Mutating a nanobody against Arabidopsis sulfiredoxin

Target, chloroplastic/mitochondrial sulfiredoxin from Arabidopsis thaliana: NGSPPVIGGSSGGVGPMIVELPLEKIRRPLMRTRSNDQNKVKELMDSIRQIGLQVPIDVIEVDGTYYGFSGCHRYEAHQKLGLPTIRCKIRKGTKETLRHHLR

Starting nanobody, numbered sequentially along the chain: EVQLVESGGGLVQPGGSLTLSCAASGSISSLVGVAWYRQAPGKKRELVAEIYRTGYIYYMDSVKGRFTISRDNAKNSVYLQMNSLRAEDTAVYYCAATVPITLTRLRLHWGQGTLVTVSS

This is the structural model for those sequences.
């Protein structure tokens, strides 16, 4: 029964947190695999302007680093608007969690 | 707080050109974006073009290749160069600025409008 290391094993025991993170703090390893639909990005930019981001993007924290594997249209909309932060739903993960998402 | 004043509207023949100007009372570099909207009689107001502080530019499909939006930060102004004008471009054109209220909340501020009439 090896307990996971403090850094890697502290995840999962705490429910997700909703916080604003700076865009540059979020790693996006899959962002280059497909171009976003620019019409959807524009619609999101307009919606964010009017009512803000309603659904936070999902972010996994592993060893102090934040990773986002989804929410690519919402992220690009923030980039184009020049907004410094984005609403994130953070949960802790492990290196195995990262391998699962990268496959 | 921000005030926007449009100018440059007028009567022009089809195929002609006009340049619209939007002068801001404060620094336009702090605005998230500046846009031109238009409203023809009996129609809903529609977004024509927008230039964001990041350099991203949007044009509606029917004006692509004919209209050009640009920004001059030193003059606190945004311009809409309208070429190859058509009768369907006839409208009141409004400048609008997207202003940050908080780090995550935005609001539109509107100018008073300038009339463009394209007719022979």
């Amino acid at each position: 029964n090896g307990s996971p290391p403090v850094i890697g094993g502290s995840s999962g025991g705490v429910g997700p947190m909703i916080v604003e993170l700076p865009l540059e703090k979020i790693r996006r390893p899959l962002m280059r695999t497909r171009s976003n639909d620019q019409n959807k990005v524009k619609e999101l930019m307009d919606s964010i302007r009017q009512i803000g981001l309603q659904v936070p993007i999902d972010v996994i924290e592993v060893d102090g680093t934040y990773y986002g594997f989804s929410g690519c249209h919402r992220y690009e909309a923030h980039q184009k608007l020049g907004l410094p932060t984005i609403r994130c739903k953070i949960r802790k993960g492990t290196k195995e969690t990262l391998r699962h998402h990268l496959r | 707080e921000v005030q926007l004043v449009e100018s440059g509207g007028g009567l022009v023949q089809p195929g002609g050109s006009l340049t619209l100007s939007c002068a801001a009372s404060g620094s336009i570099s702090s605005l998230v974006g500046v846009a031109w909207y238009r409203q023809a009689p009996g129609k809903k107001r529609e977004l024509v073009a927008e230039i964001y502080r990041t350099g991203y530019i949007y044009y509606m499909d029917s004006v692509k290749g004919r209209f050009t939006i640009s920004r001059d930060n030193a003059k606190n102004s945004v311009y809409l160069q309208m070429n190859s004008l058509r009768a369907e471009d006839t409208a009141v054109y409004y400048c609008a600025a997207t202003v940050p209220i908080t780090l995550t909340r935005l609001r539109l501020h509107w100018g008073q409008g300038t009339l463009v009439t394209v007719s022979s």

All structures and effects on binding described here come from computation, not measurement.

What happens to affinity when T104->S is introduced into the binder? In the starting nanobody, the first reference, T104 in CDR3 only grazes target E20 and T85.

Prediction: Affinity holds steady, and the reference stays. S104 hydrogen-bonds to target E20, and binder L103 settles against target P84. Threonine's methyl group appears dispensable here.

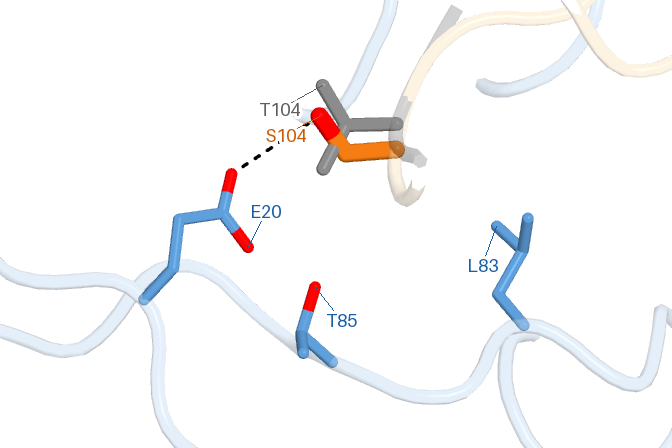
T104->S near target E20, L83 and T85, with the old side chain gray, the new one orange and target residues blue. These views use one predicted model apiece and draw its polar contacts as dashes; the description keeps to bonds found in a majority of the models.

Does L103->N + T104->S reduce binding? Both CDR3 residues make only light contact, L103 with target L83 and P84, and T104 with target E20 and T85.

Prediction: No, binding holds, and neither mutation is kept. N103 rests against target P84, S104 hydrogen-bonds to target E20, and binder L106 reaches target L81, but these contacts bring no clear advantage.

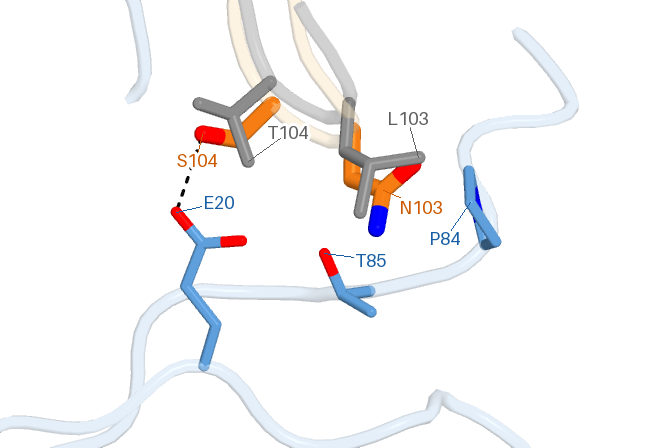
L103->N + T104->S near target E20, P84 and T85.

Is the T98->S design a poorer binder than the reference? T98, in CDR3, lies against the target's helical R49 and hydrogen-bonds to it.

Prediction: No, it is a slightly better binder and becomes the reference. S98 scarcely reaches R49, and binder R53 loses its hydrogen bond to the target G82 backbone. However, binder E50 gains a salt bridge to target K42, while binder L103 meets target P84 and forms a backbone hydrogen bond to target T85. These gains may outweigh the losses.

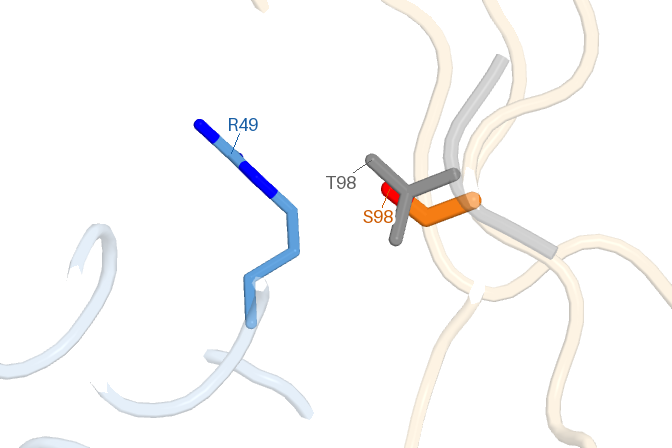
T98->S beside target R49.

How does affinity respond to L103->N alone? Binder L103 now lies against target P84 and T85, with its backbone bonded to T85.

Prediction: Affinity rises slightly, and N103 is carried forward. It makes the same contacts as leucine, so they do not explain the gain. The earlier design containing N103 showed no benefit, suggesting that context matters.

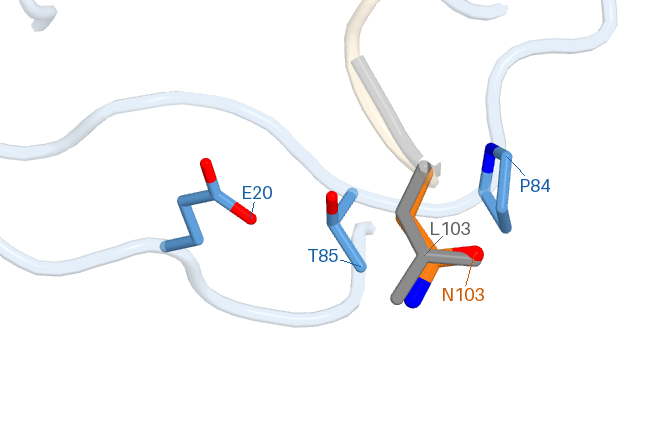
L103->N near target E20, P84 and T85.

Does Y56->W reduce binding? Y56, in CDR2, sits against the target's helical M45 and K80.

Prediction: Yes, it reduces it greatly, and Y56 stays. Tryptophan keeps both partners and adds target K42, but binder E50 loses its salt bridge to K42 and binder T54 its packing with K80. The larger ring may disturb these neighbors, at a cost that new contacts from binder V32, R53 and L108 do not repay.

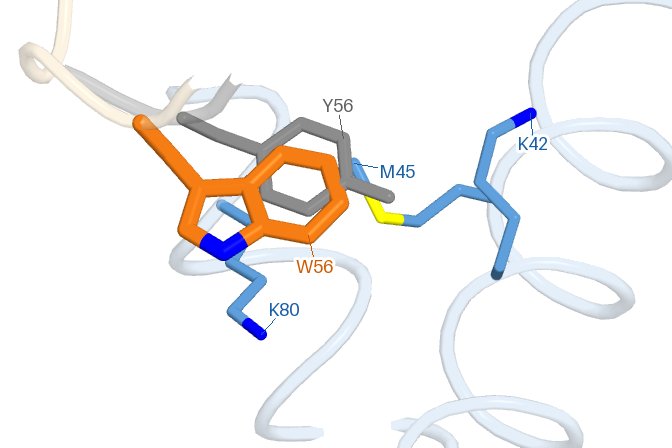
Y56->W among target K42, M45 and K80.

Is the S98->Y + T104->S design a poorer binder than the reference? Binder S98 only brushes target R49, while T104 now touches target E20 and T85 and hydrogen-bonds to E20.

Prediction: No, it binds slightly better, and both mutations enter the reference. Y98 lies against R49, and S104 keeps the E20 bond. Binder R53 and N103 gain hydrogen bonds to the target backbone at G82 and T85, respectively, though binder E50 loses its salt bridge to R49 and binder L106 leaves target L83. An aromatic ring can suit arginine's flat end group, but neither mutation can be credited alone.

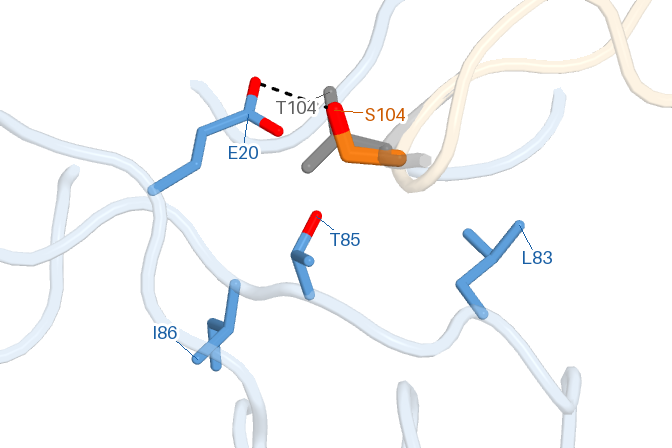
The T104->S mutation of this pair, near target E20, L83, T85 and I86.

What happens to affinity with R105->S? R105, in CDR3, rests on target I51 and G52.

Prediction: Affinity holds steady, and the reference keeps R105. Serine gives up that packing and merely grazes target L83, so the long charged side chain probably contributes little.

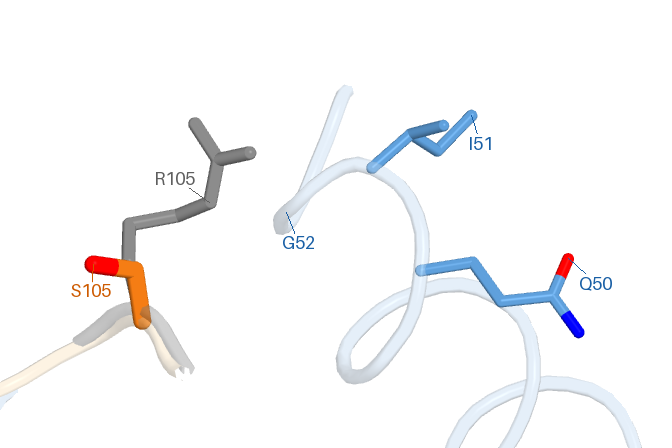
R105->S near target Q50, I51 and G52.

Does T54->Q reduce binding? T54, in CDR2, nestles against target K80 and hydrogen-bonds to its backbone.

Prediction: Yes, sharply, so T54 stays. Glutamine touches target G82 instead, both K80 interactions disappear, and binder N103 loses its backbone-to-backbone bond with target T85. The longer side chain probably cannot place its polar group where threonine's hydroxyl meets the helix end.

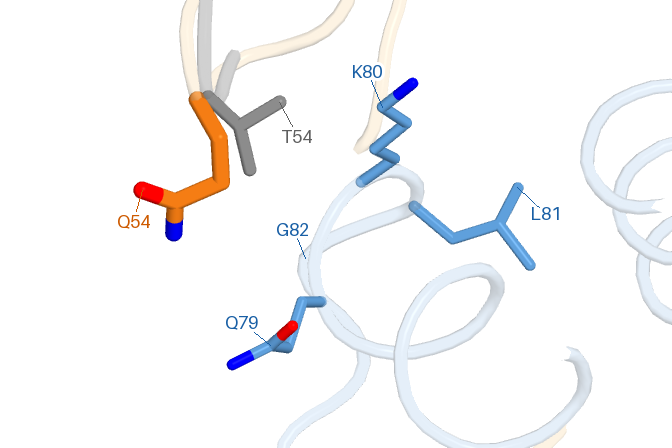
T54->Q beside target Q79, K80, L81 and G82.

Is the L106->E design a poorer binder than the reference? L106, in CDR3, leans on target R49.

Prediction: Yes, a far poorer binder, and it is set aside. The complex has no reliable modelled arrangement, so new contacts cannot be read. Glutamate might seem a natural partner for arginine, but this position may need nonpolar bulk, and burying a charge is costly.

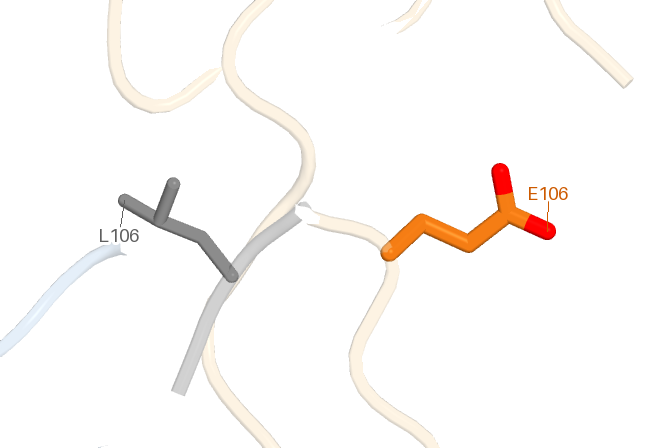
L106->E, with the reference binder overlaid on the new design's pose.

What happens to affinity when T54->D is introduced? Binder T54 still provides packing and a hydrogen bond at target K80.

Prediction: Affinity falls steeply, and the reference is unchanged. The pose is too uncertain to assign contacts. One possible reason is that aspartate, though short, lacks threonine's hydrogen-bond donor and brings negative charge toward the carbonyls at the helix end.

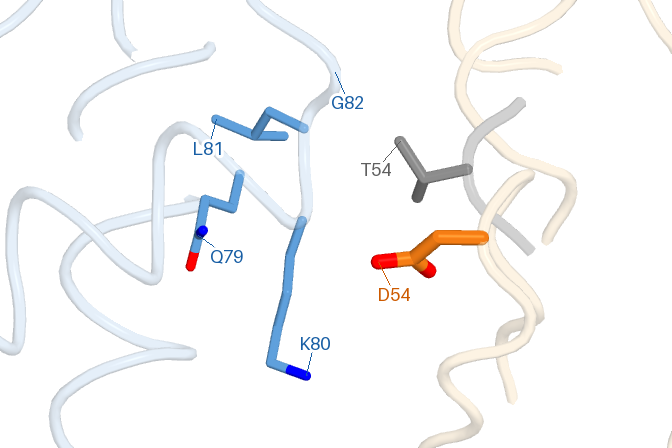
T54->D with target Q79, K80, L81 and G82.

Does P100->L reduce binding? P100, in CDR3, has no consistent contact with the target.

Prediction: No, it increases it, and this design becomes the reference. L100 packs against target P84. Binder E50 regains its salt bridge to target R49 and binder L106 returns to target L83, while binder R53 loses its bond to target G82. Leucine probably helps by covering nonpolar surface, and removing proline may also let the loop adjust.

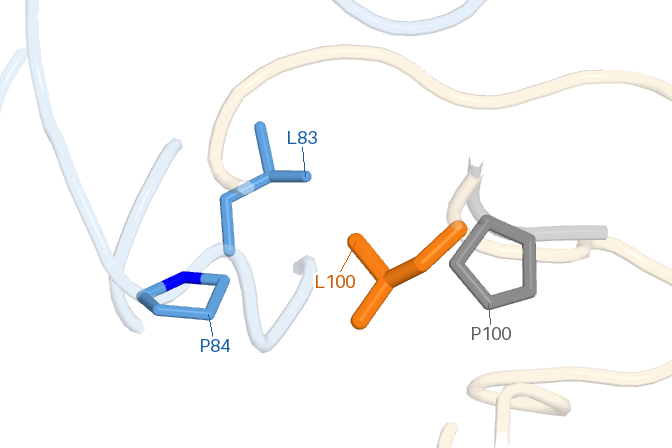
P100->L near target L83 and P84.

Is the Y52->F design a poorer binder than the reference? Y52, in CDR2, touches target M45 and L81 and hydrogen-bonds to target R49.

Prediction: Yes, a poorer binder, so Y52 stays. Phenylalanine retains only L81. Target R49 also loses its contacts with binder Y37, L106 and L108, though it gains a hydrogen bond with binder Y98. The Y52 hydroxyl may hold R49 where several partners can reach it.

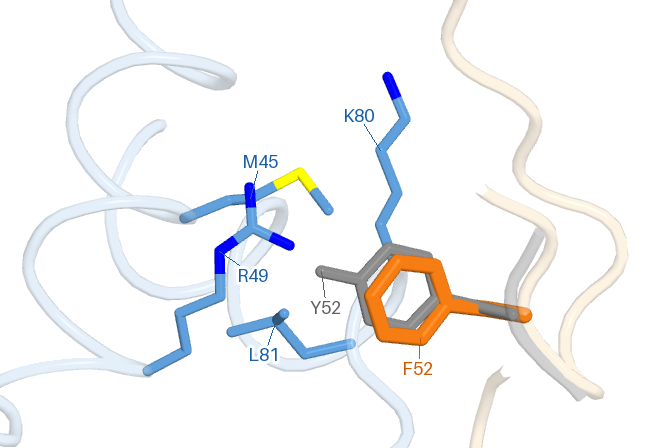
Y52->F among target M45, R49, K80 and L81.

What does Y98->Q do to affinity? Binder Y98 lies against target R49.

Prediction: Affinity falls, and Y98 is retained. Glutamine still touches R49, but that arginine loses its hydrogen bonds with binder Y37 and Y52 and its salt bridge with binder E50. The ring may support this network better than a flexible amide does, although the salt bridge also formed with threonine or serine here.

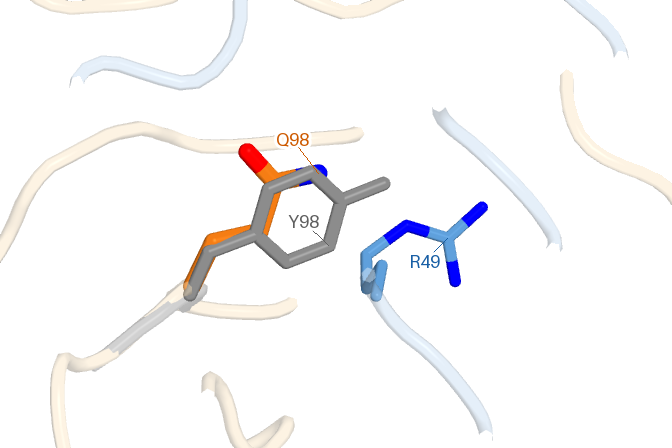
Y98->Q beside target R49.

Does L106->W reduce binding? Binder L106 now contacts target R49 and L83.

Prediction: No, binding holds, and the reference keeps L106. Tryptophan retains both partners and adds target L81, and binder N103 gains a hydrogen bond to target E20. However, binder L100 shifts from target P84 to L83, and binder Y37 and E50 lose their bonds to R49. The position seems to accept more nonpolar bulk, with gains and losses balancing.

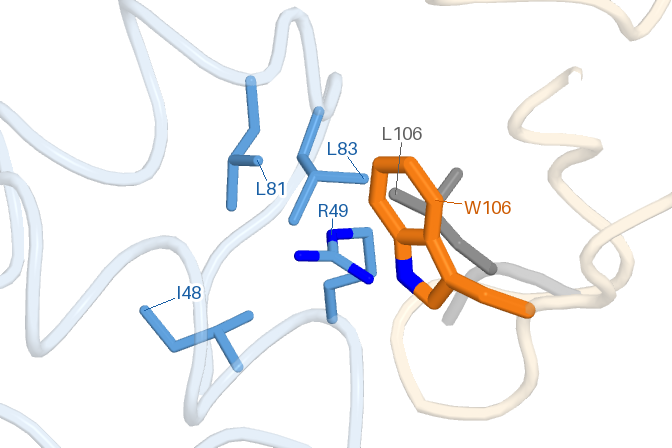
L106->W among target I48, R49, L81 and L83.

The best design carries T98->Y + P100->L + L103->N + T104->S. It is predicted to bind far better than the start, with a confidently modelled interface.

Its sequence: EVQLVESGGGLVQPGGSLTLSCAASGSISSLVGVAWYRQAPGKKRELVAEIYRTGYIYYMDSVKGRFTISRDNAKNSVYLQMNSLRAEDTAVYYCAAYVLITNSRLRLHWGQGTLVTVSS

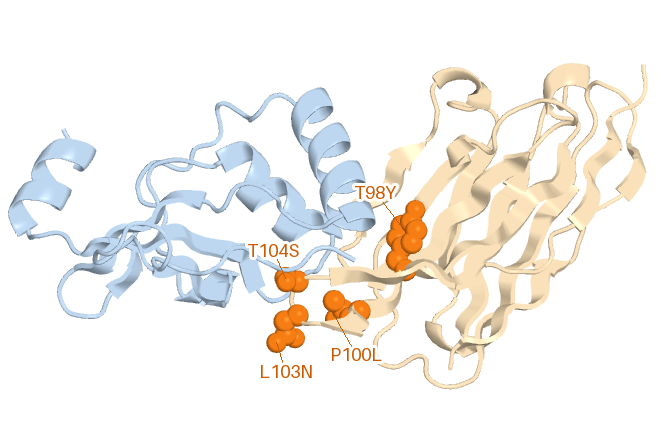
The final complex, with the target pale blue, the binder pale orange and side chains that differ from the start as orange spheres.

The predictions favor a binder that surrounds target R49, with hydrogen bonds from framework Y37 and CDR2 Y52, a salt bridge from E50, and packing from Y98, L106 and L108. Elsewhere in CDR2, they favor a short hydroxyl-bearing T54 at target K80 and tyrosine at 56 against target M45 and K80, while binder E50 and Y58 meet target K42. In CDR3, they favor leucine at 100 against target P84 and, slightly, asparagine at 103 beside target T85. Binder positions 104 and 105 tolerate serine, and 106 tolerates tryptophan. The predictions argue against removing the hydroxyl at 52, and against glutamine or aspartate at 54, tryptophan at 56, glutamine at 98 and glutamate at 106.